# A nanobody against the strands and loops of a cyclic nucleotide-binding protein

The surface covered by this nanobody is a patch of β-strands and adjoining loops, rich in alanine and valine, with backbone groups available for hydrogen bonding. It belongs to a cyclic nucleotide-binding domain-containing protein from Actinomadura. All structures and binding outcomes here are computational estimates, and none has been measured.

Target sequence: MAEPHRAALAATADAVAAPAGHRFFEEGDPAQRFWLLRSGKVALDLQVPGRGAVVVETLPASSMLGWSWLFPPHRWRFGAVAAAPVTAFRFDGRRVRELCAADLRLGYDLLLRFGAVMLDRLMATRVRMLDLYAHPEELR

Starting nanobody: EVQLVESGGGLVQAGGSLRLSCVASGIIVSKRTLAWYRQPPGNERDWVATIILNLGAVADSVKGRFTVSRDNAKNTLYLQMNSLEPEDTATYYCIDARSDIWGQGTLVTVSS

The two are predicted to dock like this:
């Protein structure tokens, strides 16, 4: 990614810290921000019909937290809560979308990076589901 | 009114085990994010463990030695501490993340 693009993205971000148990967002909330985790761990949760709220994934340091800000209708598909004390860079998703619309090269480069991370998470989810079918009583 | 009461602390030799309990009232433990923190003598509070729904997480310094769990019927949070080291000496606190209510703490002393 070009240096002017990194500078523009950095201008949309600030450093934040959150204690264990801090709720970053609820499922269904307007998605206006995303985070790059520096330290700690974040649990993603979801209401599952017949089962209630369930943690479905955890995100370690260096993970991106939040994808729904990028795609309409810009509402969170999961909830997110700090499983440990967290430090992160928090990005203004509205400004990032504006930057991408104004500079399509930046938008393309950013979408490739997010796409690669989303593919990795999709593959991890599929492996977990296949393990579930092999061992249905071991669902956790 | 949320109340959290810790117990189970005491003096133990290095390599030993303790189980701390946190009895809650005013909340339903299975529906809350609860955490264990500890404060070593003369030092700041350190995060130890968090329980969120079906997930238990522990600090790297205690990974493999400490386990967080709960008993929903007794509305109680537990911290199982194994292979204790003198560095684990601290007052241990239970916290409800939503209300930011802390218990009064239970002292754990690990002798060498």

Numbering runs sequentially along each chain, without an antibody scheme. The binder's CDR2 lies across the target strands bearing Asp45, Ala53 to Thr58 and Val81, and reaches the loop at Ala83. CDR1 and CDR3 meet another target loop at Gly21, while the binder's framework Trp47 rests on target Ala20, Ala84 and Pro85. Each variant is compared with the parent sequence, meaning the best design up to that point.

## CDR2 and the surface around target Val55 and Ala83

The replacement p.Leu55Ala shortens a CDR2 side chain that rests on target Val55 and Thr58. Were the binder to take it on, the predicted result would be a loss of binding, so the parent sequence stands. The variant cannot be placed reliably on the target. Reduced nonpolar contact may be the cause, at least in this sequence background.

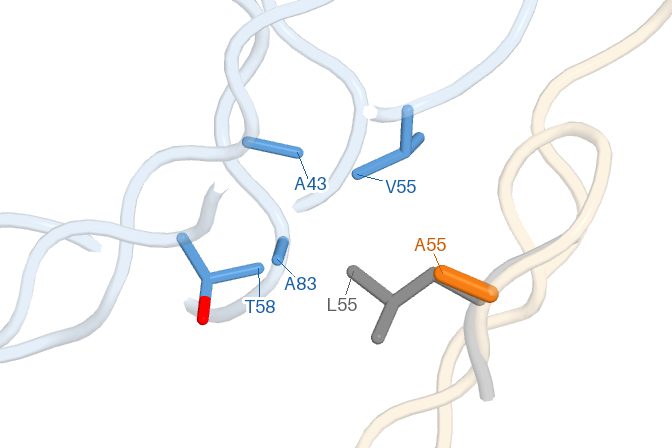
The site of p.Leu55Ala, with the old side chain in gray, the new one in orange, and target Ala43, Val55, Thr58 and Ala83 in blue. Only one of the repeated predictions is pictured each time, with dashes for its possible hydrogen bonds; the text counts only contacts that most of the models share.

Binder Leu53 spans target Asp45, Ala53, Val54 and Val55. Upon p.Leu53Val, the complex is expected to form less readily. No dependable arrangement of the chains emerges. Valine branches close to the backbone, which may suit this part of CDR2 poorly.

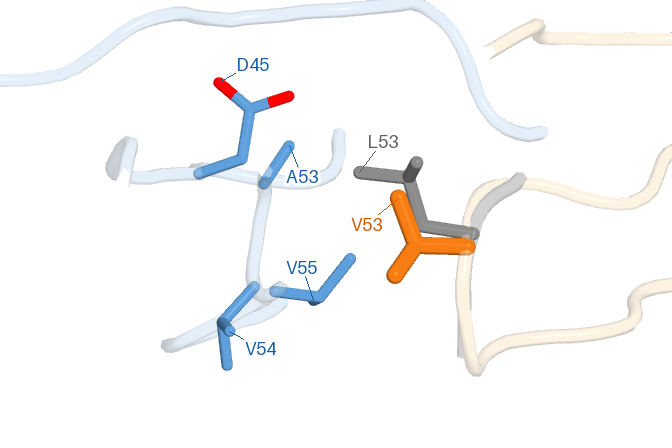
The replacement p.Leu53Val beside target Asp45, Ala53, Val54 and Val55.

In p.Thr50Trp, a large indole replaces a threonine that touches target Ala83 and hydrogen-bonds to its backbone. The computed effect is reduced target engagement relative to the parent sequence. The new contacts are uncertain, but tryptophan lacks the hydroxyl and probably needs more room than the loop allows.

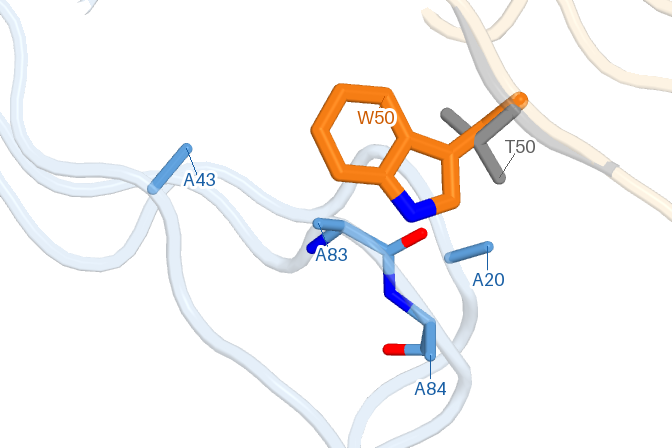
The replacement p.Thr50Trp, overlaid on the parent's pose, with target Ala20, Ala83 and Ala84.

The variant p.Ile52Leu + p.Leu53Gly + p.Ala57Asp alters a stretch of CDR2. Binder Ile52 sits against target Val55, Val81 and Ala83, binder Leu53 covers its strand patch, and binder Ala57 only grazes target Ala83. If these replacements go ahead, the parent sequence is predicted to remain the better binder. The variant finds no well-defined fit. Altered branching, a flexible glycine and a charge near nonpolar surface could each contribute.

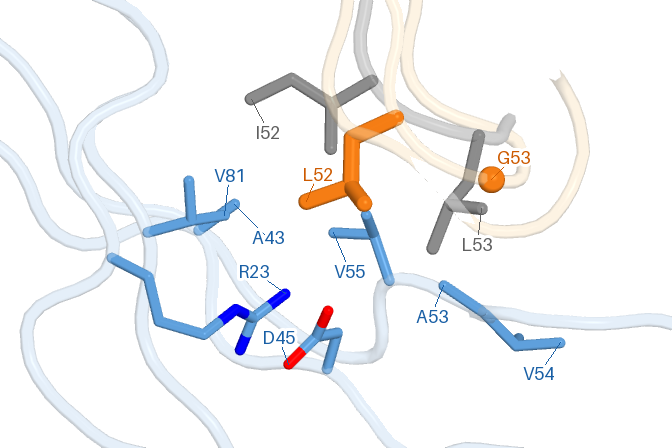
The replacements p.Ile52Leu + p.Leu53Gly near target Asp45, Val55 and Val81.

The combination p.Ile52Tyr + p.Leu53Ser + p.Ala97Leu changes the same strand-facing isoleucine and leucine, along with the CDR3 alanine that touches target Gly21. By the model's reckoning, this variant is a weaker binder than the parent sequence. Its position on the target is unresolved, and possible crowding by tyrosine or leucine cannot be separated from the effect of a polar serine.

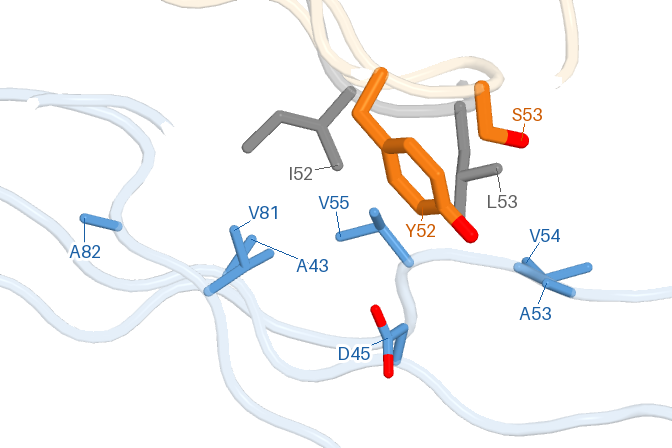
The replacements p.Ile52Tyr + p.Leu53Ser, overlaid on the parent's pose, with target Asp45, Val55 and Val81.

Binder Asn54 leans on target Val55 and hydrogen-bonds to its backbone. Were the binder to adopt p.Asn54Trp, the expected result would be weaker binding. The model offers no trustworthy complex. A compact amide is well suited to pairing with a strand backbone, and an indole probably cannot reproduce that geometry.

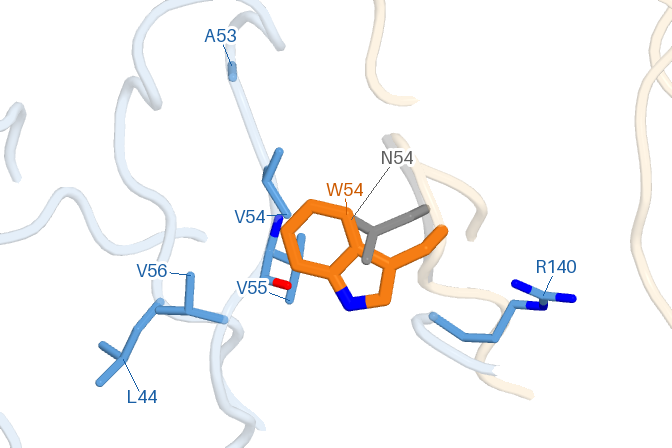
The replacement p.Asn54Trp, overlaid on the parent's pose, along target Ala53 to Val56.

## The target's Gly21 loop and neighboring strands

The variant p.Thr33Asn + p.Leu55Ala + p.Arg98Lys changes every CDR. Binder Thr33 touches target Gly21, binder Leu55 meets target Val55 and Thr58, and binder Arg98 has no persistent partner on the target. Upon these replacements, the complex is predicted to form more readily, and the variant becomes the parent sequence.

Binder Asn33 keeps the contact with target Gly21 and adds a hydrogen bond to its backbone. Binder Ala55 reaches only target Val55, and binder Lys98 remains unengaged. Elsewhere, binder Thr50 gains contact with target Ala20, while binder Asn54 keeps its hydrogen bond to target Val55 but loses its packing there. Since p.Leu55Ala alone is unfavorable, the new hydrogen bond is a plausible source of the gain, although no variant isolates it.

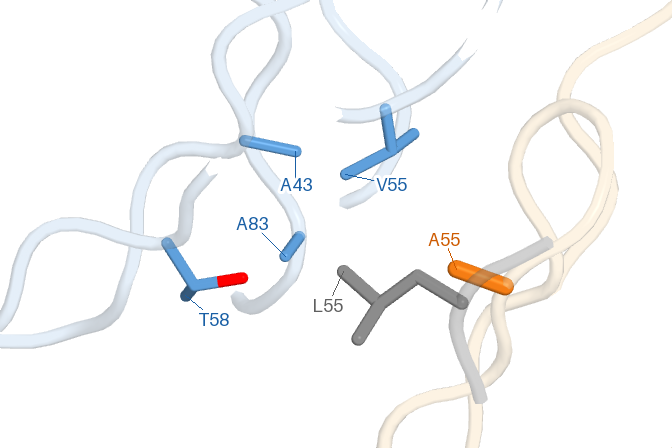
The p.Leu55Ala component of the variant, with target Ala43, Val55, Thr58 and Ala83.

The replacement p.Asn33Glu puts a longer, charged side chain in place of the amide bonded to target Gly21. Its modelled effect is a sharp reduction in engagement relative to the parent sequence, with no reliable binding geometry. Glutamate's carboxylate cannot donate a hydrogen bond, and burying it against the loop would probably be costly.

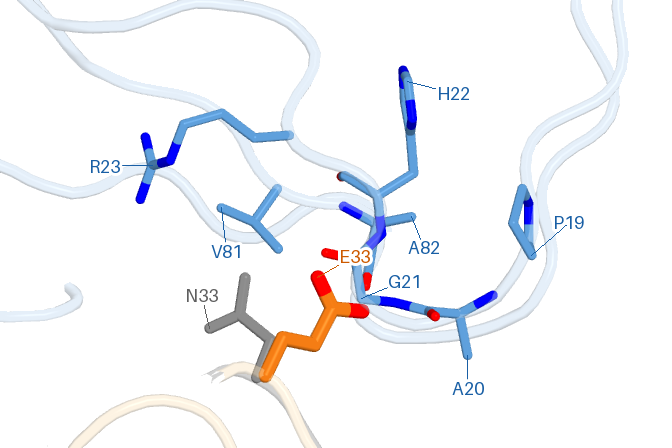
The replacement p.Asn33Glu, overlaid on the parent's pose, with target Pro19 to Arg23 and Val81.

In p.Asn33Ser + p.Leu53Ile + p.Ala97Val, the binder residues touching target Gly21 change together with the leucine on the strands. If this combination goes ahead, the parent sequence is expected to be by far the better binder. The variant has no settled placement. Serine may fall short of the loop backbone, or the β-branched isoleucine and valine may fit badly.

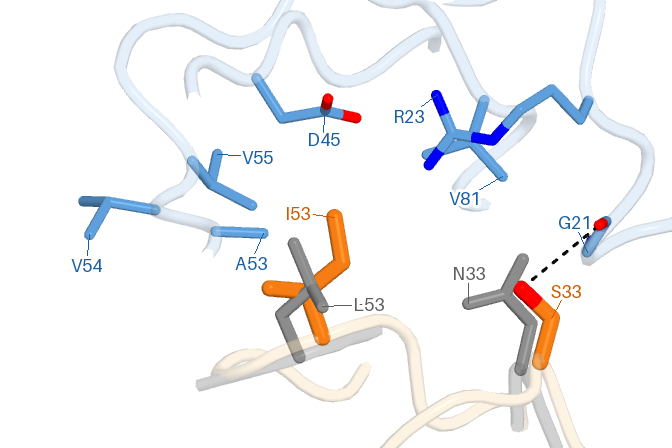
The replacements p.Asn33Ser + p.Leu53Ile with target Gly21, Asp45, Val55 and Val81.

The variant p.Thr50Val + p.Leu53Phe + p.Asn54Tyr replaces the binder residues that hydrogen-bond to the backbone at target Ala83 and Val55, and enlarges the leucine beside target Asp45. The model rates it a much weaker binder than the parent sequence. Its contacts cannot be assigned with confidence. Loss of the threonine hydroxyl and the added aromatic bulk are both plausible causes.

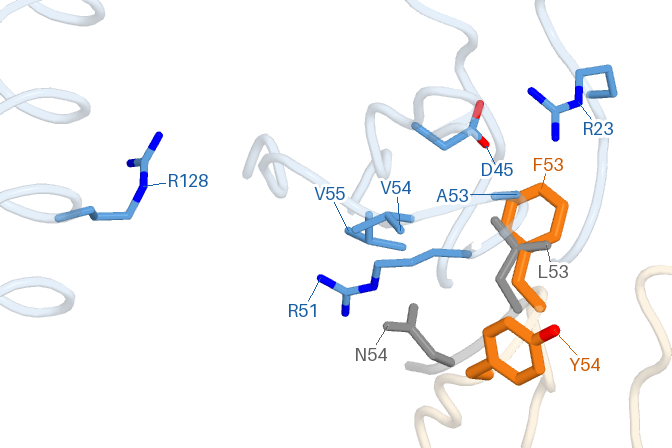
The replacements p.Leu53Phe + p.Asn54Tyr near target Asp45, Ala53, Val54 and Val55.

## The strands at target Ala53 and Val81

The replacement p.Leu53Pro puts a rigid ring where leucine covers target Asp45 and Ala53 to Val55. Were the binder to take it on, the predicted result would be essentially no change in binding, and the parent sequence keeps leucine. Proline only brushes target Ala53, and binder Ile52 loses contact with target Ala83, but binder Asn54 gains a hydrogen bond to the backbone of target Ala53. That bond, or a stiffer loop, may offset the lost packing. Side-chain size alone therefore does not explain this position.

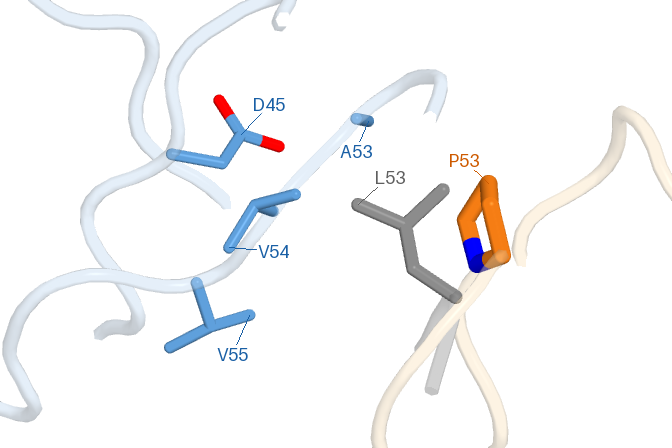
The replacement p.Leu53Pro beside target Asp45, Ala53, Val54 and Val55.

In the parent sequence, binder Ile52 lies against target Val81 and Ala83. Upon p.Ile52Val, the complex is computed to form more readily, and the replacement is carried forward. The valine contacts target Val55 and Val81. Binder Asn33 now also reaches target Val81, and framework Tyr37 of the binder settles against target Ala20, hydrogen-bonding to its backbone. Removing a single carbon may let the whole binding face seat more closely.

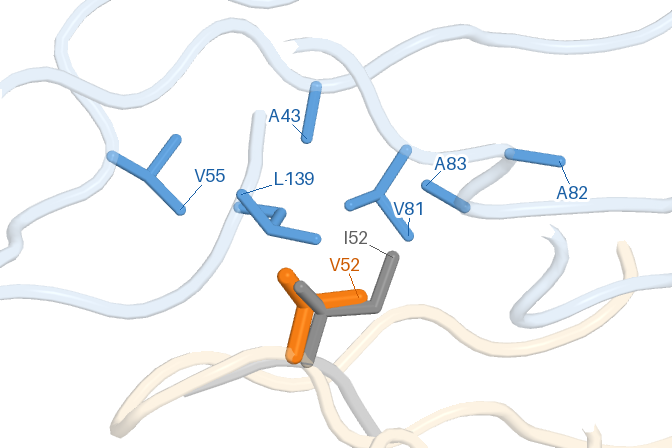
The replacement p.Ile52Val among target Ala43, Val55, Val81 and Ala83.

## The loops at target Ala20 and Ala83, and the adjoining surface

The replacement p.Thr50Ser removes a methyl group from the residue that touches target Ala20 and Ala83 and hydrogen-bonds to the latter's backbone. The predicted effect is greatly reduced engagement relative to the parent sequence. No convincing complex results, even though serine retains a hydroxyl. Threonine's methyl probably fills a small space or holds the hydroxyl in a useful orientation.

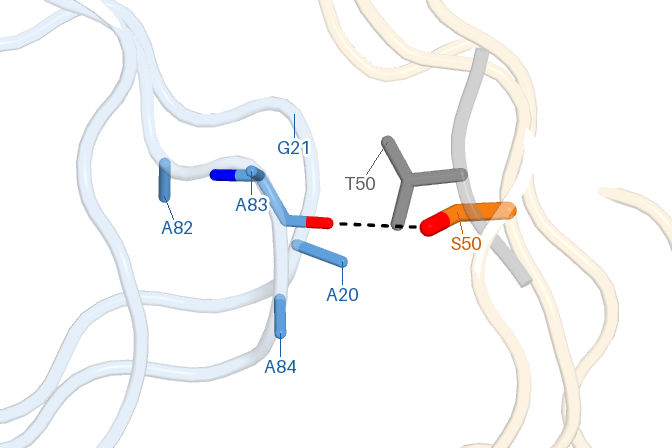
The replacement p.Thr50Ser with target Ala20, Gly21, Ala83 and Ala84.

Binder Ala97 sits against target Gly21. If p.Ala97Tyr goes ahead, the parent sequence is expected to bind far better than the variant, whose orientation is left undetermined. Glycine permits a very close approach, and there is probably no cavity beside it for an aromatic ring.

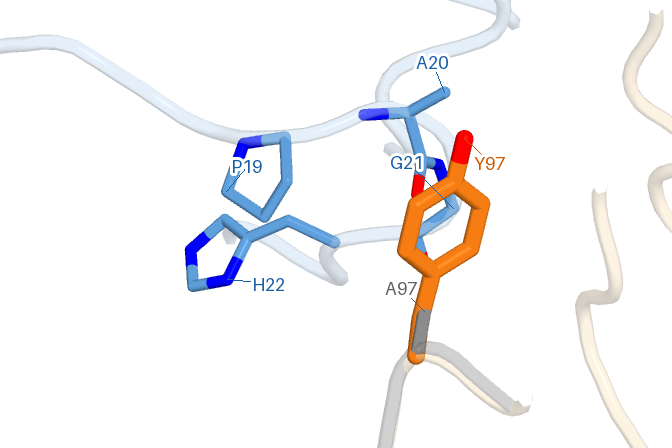
The replacement p.Ala97Tyr, overlaid on the parent's pose, with target Pro19 to His22.

The replacement p.Ala57Tyr introduces the same ring in CDR2, where the parent's alanine touches target Leu139. By the model's reckoning, this variant is a stronger binder than the parent sequence, and it is retained. The tyrosine trades that contact for packing against target Ala43, Thr58 and Ala83, and hydrogen-bonds to Thr58. Binder Thr50 loses its contact with target Ala20. The gain probably comes from a ring broad enough to cover small target side chains, aided by the polar contact.

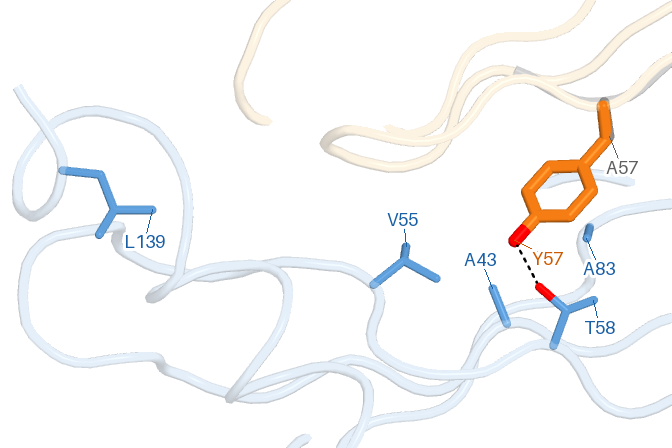
The replacement p.Ala57Tyr with target Ala43, Thr58, Ala83 and Leu139.

## The interface as a whole

The best design of the series carries p.Thr33Asn + p.Ile52Val + p.Leu55Ala + p.Ala57Tyr + p.Arg98Lys. It is predicted to bind far better than the starting nanobody, and its interface is modelled with confidence.

Final nanobody: EVQLVESGGGLVQAGGSLRLSCVASGIIVSKRNLAWYRQPPGNERDWVATIVLNAGYVADSVKGRFTVSRDNAKNTLYLQMNSLEPEDTATYYCIDAKSDIWGQGTLVTVSS

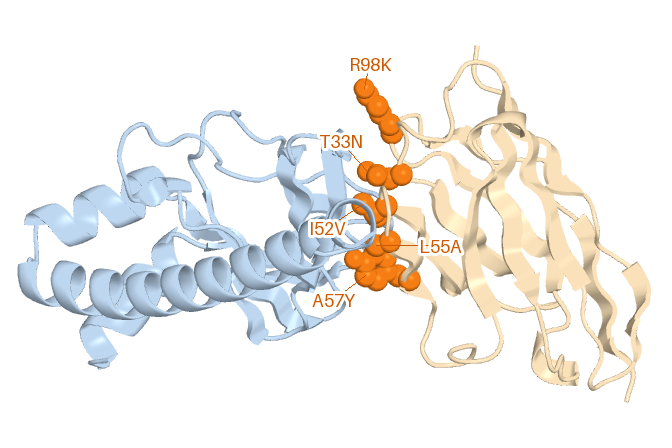
The whole final complex, with the target in pale blue, the binder in pale orange and the side chains that differ from the start as orange spheres.

The predictions favor a binder that pairs polar groups with the target's backbone and fits closely over its small side chains. Binder Asn33, Tyr37, Thr50 and Asn54 supply hydrogen bonds to target Gly21, Ala20, Ala83 and Val55, respectively. Nonpolar cover comes from binder Trp47, which is never varied, a compact valine at 52 and leucine at 53, where proline does about as well. Tyrosine is favored at binder position 57 and alanine at 97. Neither Ala55 nor Lys98 of the binder has a demonstrated benefit of its own.

The predictions disfavor large aromatic residues at binder positions 50, 54 and 97, glutamate at 33, valine at 53 and even the conservative serine at 50. Among these variants, added bulk is rewarded only where it can lie across target Ala43, Thr58 and Ala83.